# Nanobody edits at the interface with a cupin domain

The target is a cupin type-2 domain-containing protein from a Thermoproteota archaeon.

Target sequence: MSDTFLFYPANCTVEPVVGRIEDVEEEVVSNAVKVYRRWLISRVHGSENFAIRLFRIEKGGMSPPDSHKWEHGVVILSGSGVVTLNGREYEVKPGTFLFIPPGTEHSFRQTGEDDLVFICIIPGYAVPPGK

Starting nanobody, numbered sequentially along the chain: QVQLVESGGGLVRPGGSLRLSCAASGSSISDYGLGWYRQAPGKQRELVARITIRGTTWYADSVKGRFTISRDNAKNAVYLQMNSLKPEDTAVYYCNAKDYNDDDLTYWGQGTQVTVSS

Predicted starting complex, target first:
């Protein structure tokens, strides 16, 4: 038998990750206004079932209305804003959490003096190649 | 795999109107959020207008009331009607499509020049 195929336990090729947000490269979200994103945990870390992203929206910035076939879990870490979900507006502040179901039109707008910063969690299958 | 081709740009006097068109091929645009962006010389590309797959529109403050984005899924096209044009609207205008199924999968056209000048 010429095959040398080996089965590995799910965690044997994946190492734990502990990091700091400030050490993760920030990228521009080009289809939005003054929005930046960091990929904290994703496929490149070996996470198959979810990814964790951090978004920062500068003063006067916003992510325009969009929808996806996947859900988002969101936790607001700092700043303030307005989140619109299927046309309904919700003021958000640190500690606010949201569940955005698949297909829900959503947008985020920064308000107040501080950047709006939030964690956004998406399913693993929604992660693009290379992330 | 959608390909986008813009048209309808040109030279126009202040106060005039232009209609930009963006023809899509390769895939139906029904699965894409669509938008128009512009870039003036020496400036960053900026979002002008977007329209979702359900038809919800958004406009930058600088163009509200003057520009209208629309989509025609049957013709596989997106449009930007630009009225009351100002010299500051001078830019290359780009059509953009964002895949409903993949947050980072976006497509851009090659752009069409709009020049507003006396």
């Amino acid at each position: 038998m010429s095959d040398t195929f080996l089965f590995y336990p799910a965690n044997c090729t994946v190492e734990p990750v502990v990091g700091r947000i400030e050490d993760v490269e920030e990228e521009v979200v080009s289809n939005a206004v003054k929005v930046y994103r960091r990929w904290l945990i994703s496929r490149v870390h070996g996470s198959e079932n979810f990814a964790i992203r951090l978004f920062r929206i500068e003063k006067g910035g916003m992510s325009p209305p969009d929808s996806h076939k996947w859900e988002h879990g969101v936790v607001i870490l700092s700043g303030s804003g307005v989140v619109t979900l299927n046309g309904r507006e919700y003021e958000v502040k640190p500690g606010t959490f949201l569940f955005i179901p698949p297909g829900t039109e959503h947008s985020f707008r920064q308000t107040g003096e501080d950047d709006l910063v939030f964690i956004c969690i998406i399913p693993g299958y929604a992660v693009p190649p290379g992330k | 795999q959608v390909q986008l081709v813009e048209s309808g740009g040109g030279l126009v006097r202040p106060g005039g109107s232009l209609r930009l068109s963006c023809a899509a091929s390769g895939s139906s645009i029904s699965d894409y959020g669509l938008g128009w962006y512009r870039q003036a010389p020496g400036k960053q590309r900026e979002l002008v207008a977007r329209i979702t797959i359900r038809g919800t529109t958004w406009y930058a403050d600088s163009v509200k009331g003057r520009f209208t984005i629309s989509r025609d899924n049957a013709k596989n096209a997106v449009y930007l009607q630009m009225n009351s044009l100002k010299p500051e609207d001078t830019a290359v205008y780009y059509c953009n499509a964002k895949d409903y199924n993949d947050d980072d999968l976006t497509y851009w056209g090659q752009g069409t020049q709009v020049t507003v000048s006396s």

All structures and binding effects described here are predicted by computation, and none is measured.

## CDR3 and its surroundings

The first variant carries D103A in CDR3 and is predicted to be neutral. The binder's Asp103 forms salt bridges with target Arg37 and Arg53 and lies against His68 and Trp70, but it also sits near the like charge of Asp66. Alanine keeps the Trp70 contact and adds a backbone hydrogen bond to target Ala126, while the binder's Asp104 picks up the salt bridge to Arg53. These gains may offset the lost carboxylate. The starting design remains the template, the best design so far and the basis for the next edit.

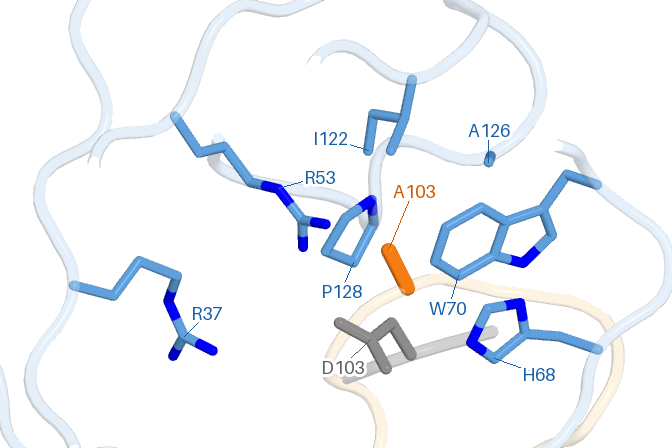
D103A, with the old side chain in gray, the new one in orange, and target residues including Arg37, Arg53 and Trp70 in blue. The close-ups each come from a single predicted structure, whose polar contacts are dashed; the discussion ignores those that don't recur across predictions.

With D102P, one position earlier in CDR3, the modelled interface deteriorates sharply. The binder's Asp102 only grazes target Trp70, Pro128 and Pro129, and the proline variant cannot be placed reliably on the target. Proline restricts the backbone and lacks an amide hydrogen, so it may disturb the shape of the loop. The edit is dropped.

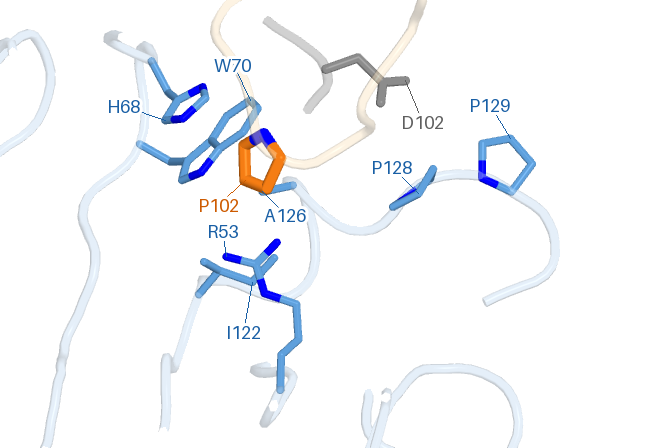
D102P, with the variant superimposed on the template's pose, near target Trp70, Ala126 and Pro128.

Combining R50K in CDR2 with D103E in CDR3 is predicted to be deleterious. In the template, Arg50 rests on target Pro64 and Asp103 pairs with target Arg37 and Arg53. Both edits preserve charge while altering side-chain reach, yet the variant has no dependable binding arrangement. Neither edit can be blamed individually, and neither is kept.

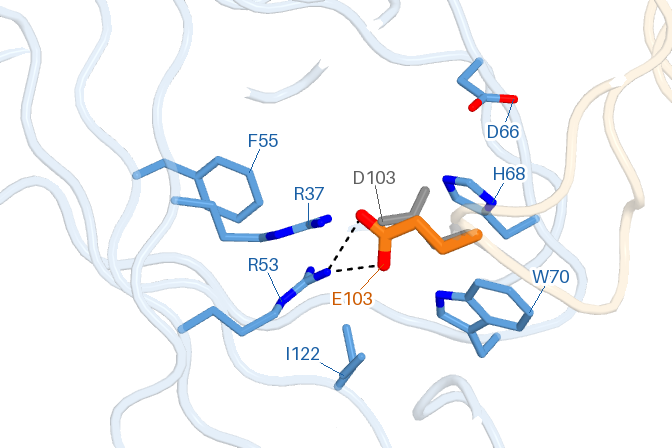
D103E near target Arg37, Arg53, Asp66 and Trp70.

The modelled interface improves when D102Y and T106I are made together in CDR3. Tyr102 lies against target Ala126 and Pro128, where aspartate made little contact, and Ile106 settles on target Asn31, which threonine only brushed. The binder's Asp103 also gains contact with target Ile122 and a backbone hydrogen bond to Ala126, and is no longer close to Asp66. Added nonpolar packing plausibly explains the gain, although the share of each edit is unknown. This variant becomes the template.

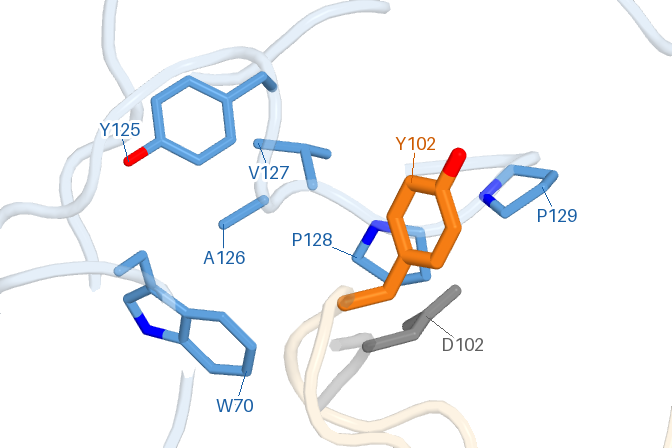
D102Y beside target Ala126, Val127 and Pro128.

Editing the same CDR3 site again, Y102I is predicted to be beneficial. Isoleucine covers target Ala126 and Pro128 as tyrosine does, and its compact, branched side chain may fit these small nonpolar residues better. In the binder's framework, Tyr37 gains hydrogen bonds to target Asn31 and the backbone of Ser30, while Leu47 loses contact with Val33. Ile102 is carried into the template.

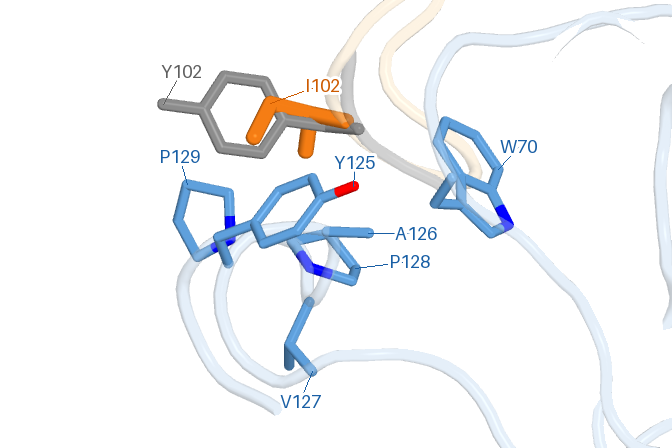
Y102I beside target Ala126, Val127 and Pro128.

On this new template, D103A is again predicted to be neutral. Alanine gives up the salt bridges to target Arg37 and Arg53 but retains the Trp70 contact and the backbone hydrogen bond to Ala126. The position therefore seems to contribute through packing and main-chain bonding, with little net return from its charge. The template keeps Asp103.

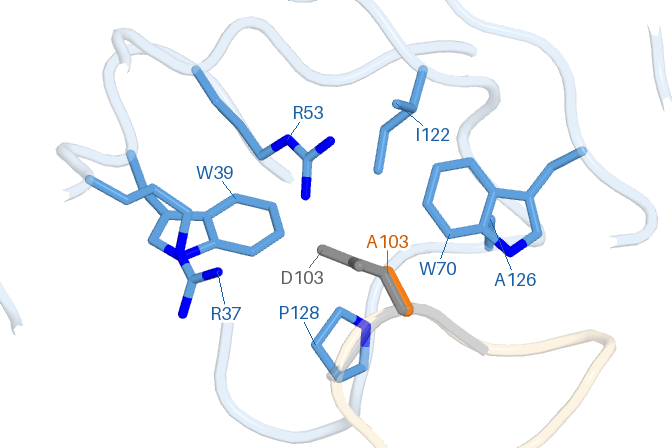
D103A among target Arg37, Arg53, Trp70 and Ala126.

The CDR3 pair N101D and I106E leaves the modelled interface about as good as the template's. Both original side chains make only marginal contact. Asp101 now lies against target Lys69 and hydrogen-bonds to Trp70 through its backbone, and Glu106 hydrogen-bonds to target Asn31. However, the binder's Tyr37 loses its hydrogen bonds to Ser30 and Asn31, so the variant may simply trade one set of polar contacts for another. Neither edit is adopted.

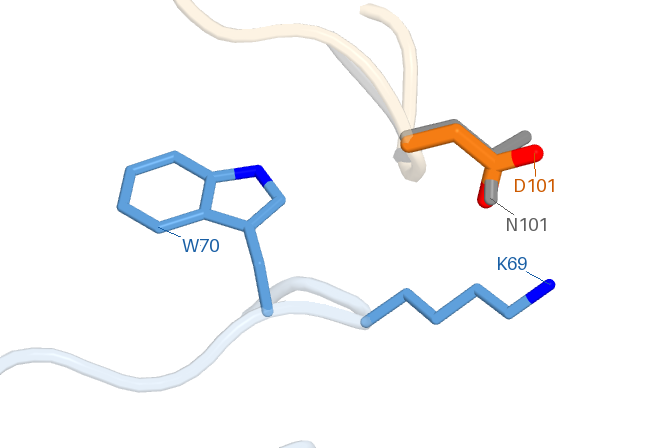
N101D next to target Lys69 and Trp70.

I102F, which returns an aromatic ring to this CDR3 site, is predicted to be deleterious. Phenylalanine touches the same target residues as isoleucine, Ala126 and Pro128, so the contacts alone do not explain the loss. Since tyrosine also trails isoleucine here, shape appears to matter as well as hydrophobicity. Ile102 stays.

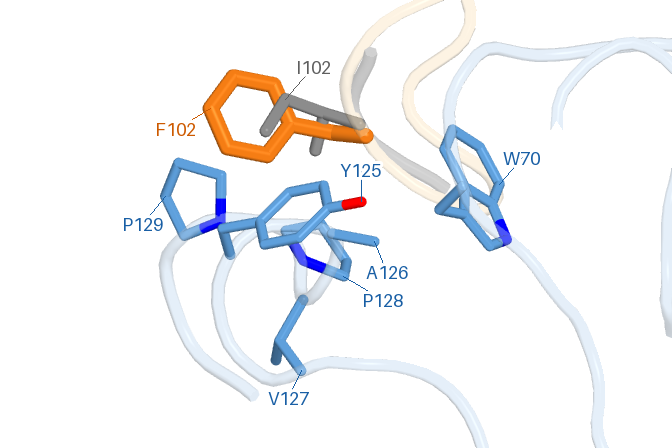
I102F beside target Ala126, Val127 and Pro128.

Made alone, N101D has a neutral predicted effect. The binder's Asn101 skims target Lys69, Trp70, Tyr125 and Ala126. The aspartate variant makes a backbone hydrogen bond to Trp70 but no salt bridge to Lys69, which may be why the added charge brings no advantage. The template is unchanged.

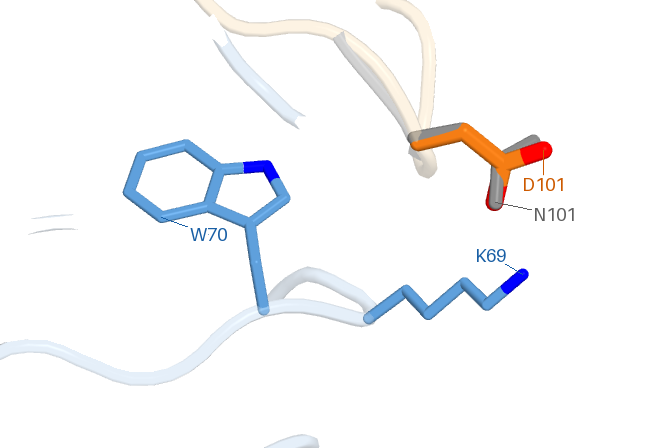
N101D with target Lys69 and Trp70.

Further along CDR3, D104F causes the modelled interface to deteriorate. The binder's Asp104 forms a salt bridge with target Arg37, despite the nearby negative charge of Glu27. Phenylalanine instead lies against target Val127, Pro128 and Pro129, while the binder's Tyr37 loses its hold on Ser30 and its packing against Asn31. The new nonpolar contact apparently fails to repay these losses, and Asp104 is retained.

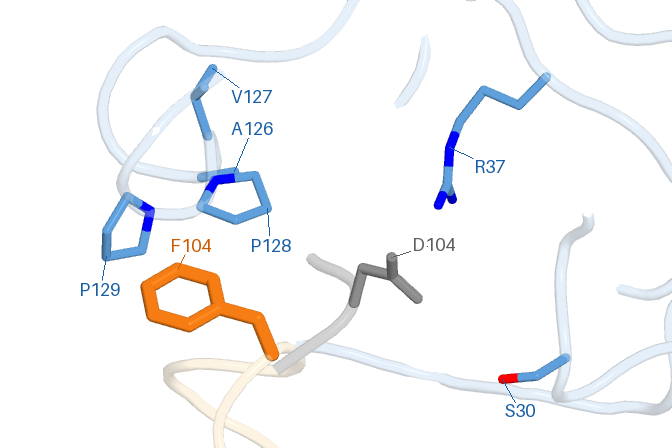
D104F near target Arg37, Val127, Pro128 and Pro129.

## CDR2 and the target's Pro64, Pro65 and Glu105

A variant with R50Q in CDR2 and N101F in CDR3 is predicted to be deleterious. Gln50 keeps arginine's contact with target Pro64 but exchanges a hydrogen bond to Asn31 for one to the backbone of Pro65. Phe101 leans on target Lys69, which asparagine hardly reaches. In the binder's framework, Tyr37 loses its hydrogen bond to Asn31, and Leu47 moves from Ala32 and Pro64 to Asn31. The cost cannot be assigned to either edit, and both are discarded.

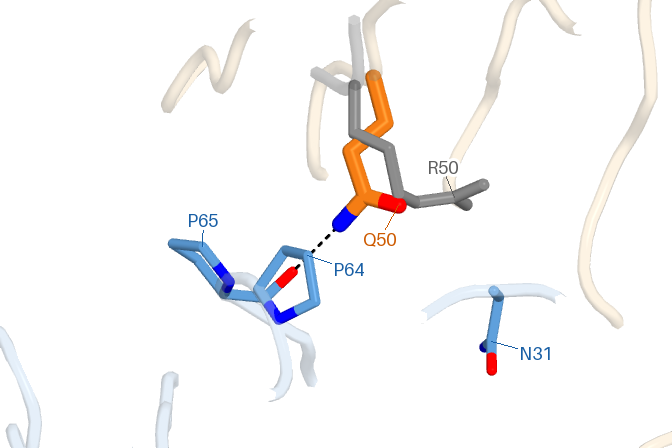
R50Q near target Asn31, Pro64 and Pro65.

The CDR2 edit T52I is predicted to be strongly deleterious. The binder's Thr52 sits against target Pro65 and hydrogen-bonds to Glu105. Isoleucine still touches Glu105, but it has no hydroxyl to offer and loses the Pro65 contact. Placing a larger, nonpolar group against a carboxylate probably accounts for the loss, which a new salt bridge from the binder's Arg50 to target Asp66 does not rescue. The template keeps Thr52.

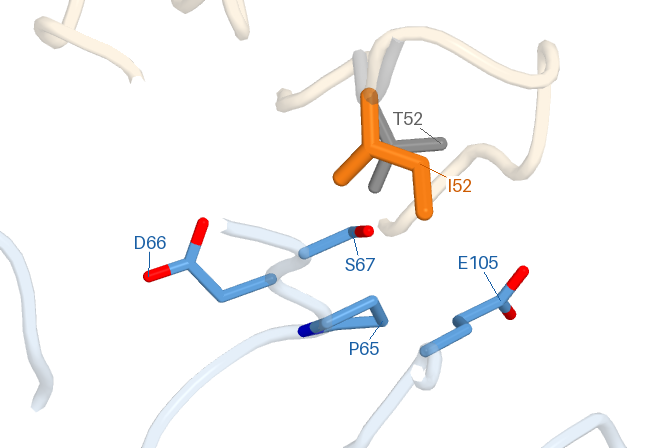
T52I near target Pro65, Asp66 and Glu105.

Pairing R54K in CDR2 with D103A in CDR3 is predicted to be neutral. The binder's Arg54 hydrogen-bonds to target Asn86 and the backbone of Gly103 and lies along Glu105, whereas lysine only brushes these residues. Ala103 again loses the salt bridges while keeping its contacts with target Trp70 and Ala126. Because D103A alone is neutral on this template, the hydrogen bonds of Arg54 appear dispensable, at least when the positive charge remains. Neither edit is carried forward.

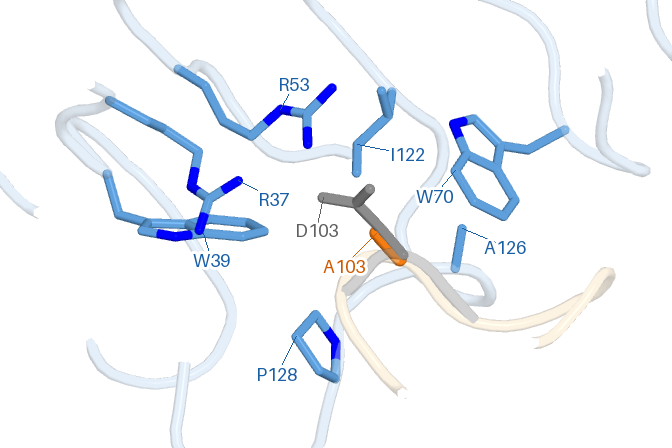
D103A with target Arg37, Arg53, Trp70 and Ala126.

## The flanks of CDR3 and the region around target Asn31

With I106V near the end of CDR3, the modelled interface neither improves nor deteriorates appreciably. In the current template, Ile106 makes only glancing contact with target Ser30 and Asn31, and valine just reaches Asn31. A few neighbouring contacts lapse, including that of the binder's Arg50 with target Pro64, at no evident cost. The position appears peripheral, and Ile106 stays.

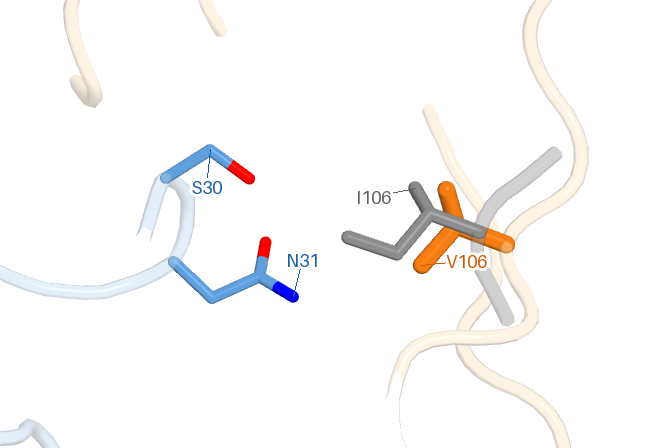
I106V near target Ser30 and Asn31.

D99M, early in CDR3, is predicted to be highly deleterious. The binder's Asp99 scarcely touches target Trp70, and methionine makes no consistent contact, so direct interactions do not account for so large a loss. Elsewhere, the binder's Ile102 loses its contact with target Ala126, and Arg50 its hydrogen bond to Asn31. Asp99 may help hold the loop in shape, and it remains in the template.

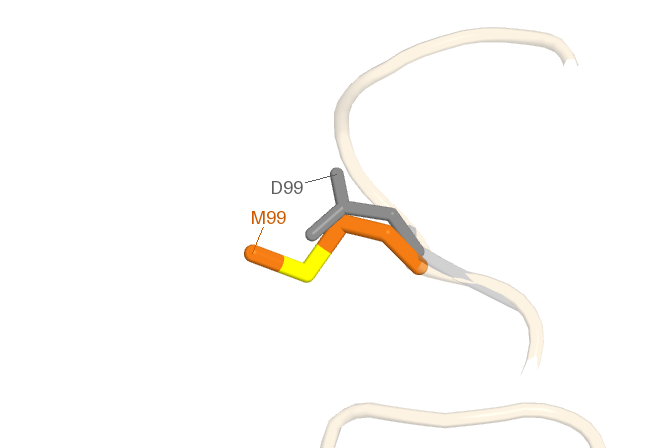
D99M, with no target residue close enough to be drawn.

The single CDR2 edit R50T is predicted to be beneficial. Arginine hydrogen-bonds to target Asn31 and rests on Pro64, while threonine only grazes Pro64. The binder's Leu47 gains contact with Asn31, and Tyr37 loses its contacts with Ser30. These changes do not clearly explain the gain, but a short side chain may let the framework settle more easily against the target. The longer lysine and glutamine offer no clean comparison, since each comes with a second edit. This variant becomes the template.

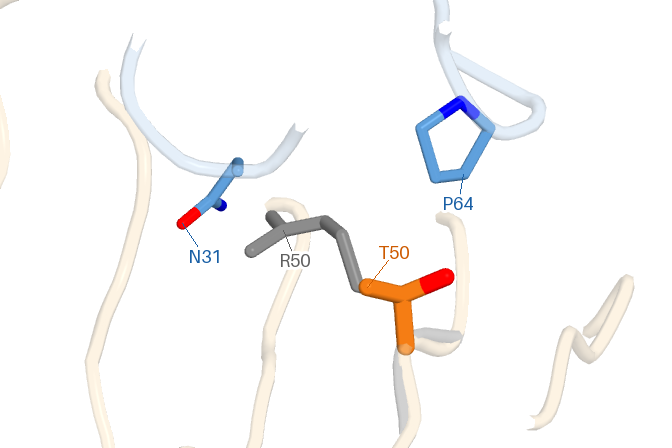
R50T near target Asn31 and Pro64.

## The complex as a whole

The R50T variant is the best design overall. It differs from the start by R50T, D102I and T106I, and its interface is confidently modelled and predicted to be far better than the starting one.

Final nanobody: QVQLVESGGGLVRPGGSLRLSCAASGSSISDYGLGWYRQAPGKQRELVATITIRGTTWYADSVKGRFTISRDNAKNAVYLQMNSLKPEDTAVYYCNAKDYNIDDLIYWGQGTQVTVSS

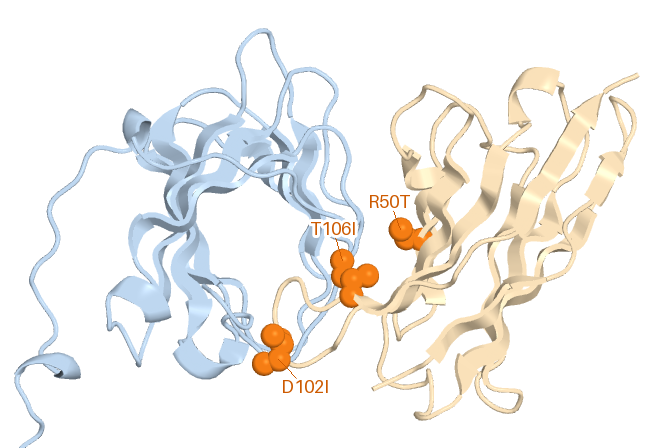
The final complex, with the target in pale blue, the binder in pale orange, and side chains that differ from the start as orange spheres.

## What the predictions favor against this target

In CDR3, the predictions favor a branched aliphatic side chain at binder position 102, where isoleucine suits target Ala126 and Pro128 better than either aromatic residue tried. They also favor keeping Asp104 opposite target Arg37, and keeping Asp99, probably for the loop's shape. Position 103 accepts aspartate or alanine, both of which contact target Trp70 and bond to the Ala126 backbone. Position 101 tolerates asparagine or aspartate, and position 106 isoleucine or valine.

In CDR2, the predictions favor a small hydrogen-bonding residue, threonine, at position 52 facing target Glu105, and threonine over arginine at position 50. Lysine appears acceptable in place of Arg54.

Several unedited binder residues also carry the modelled interface, although their individual importance is untested. Trp58 covers target Val33, Met62, Pro64 and Pro65, and Thr56 hydrogen-bonds to Glu105. Lys98 pairs with target Asp66, and Tyr100 lies along Ser67, His68 and Lys69. Tyr37, Leu47 and Asn96 gather around target Asn31.

The predictions argue most strongly against proline at binder position 102, isoleucine at 52 and methionine at 99, and also against phenylalanine at 102 or 104. Added hydrophobicity is favored only where its shape fits and it displaces no polar residue that the interface or the loop depends on.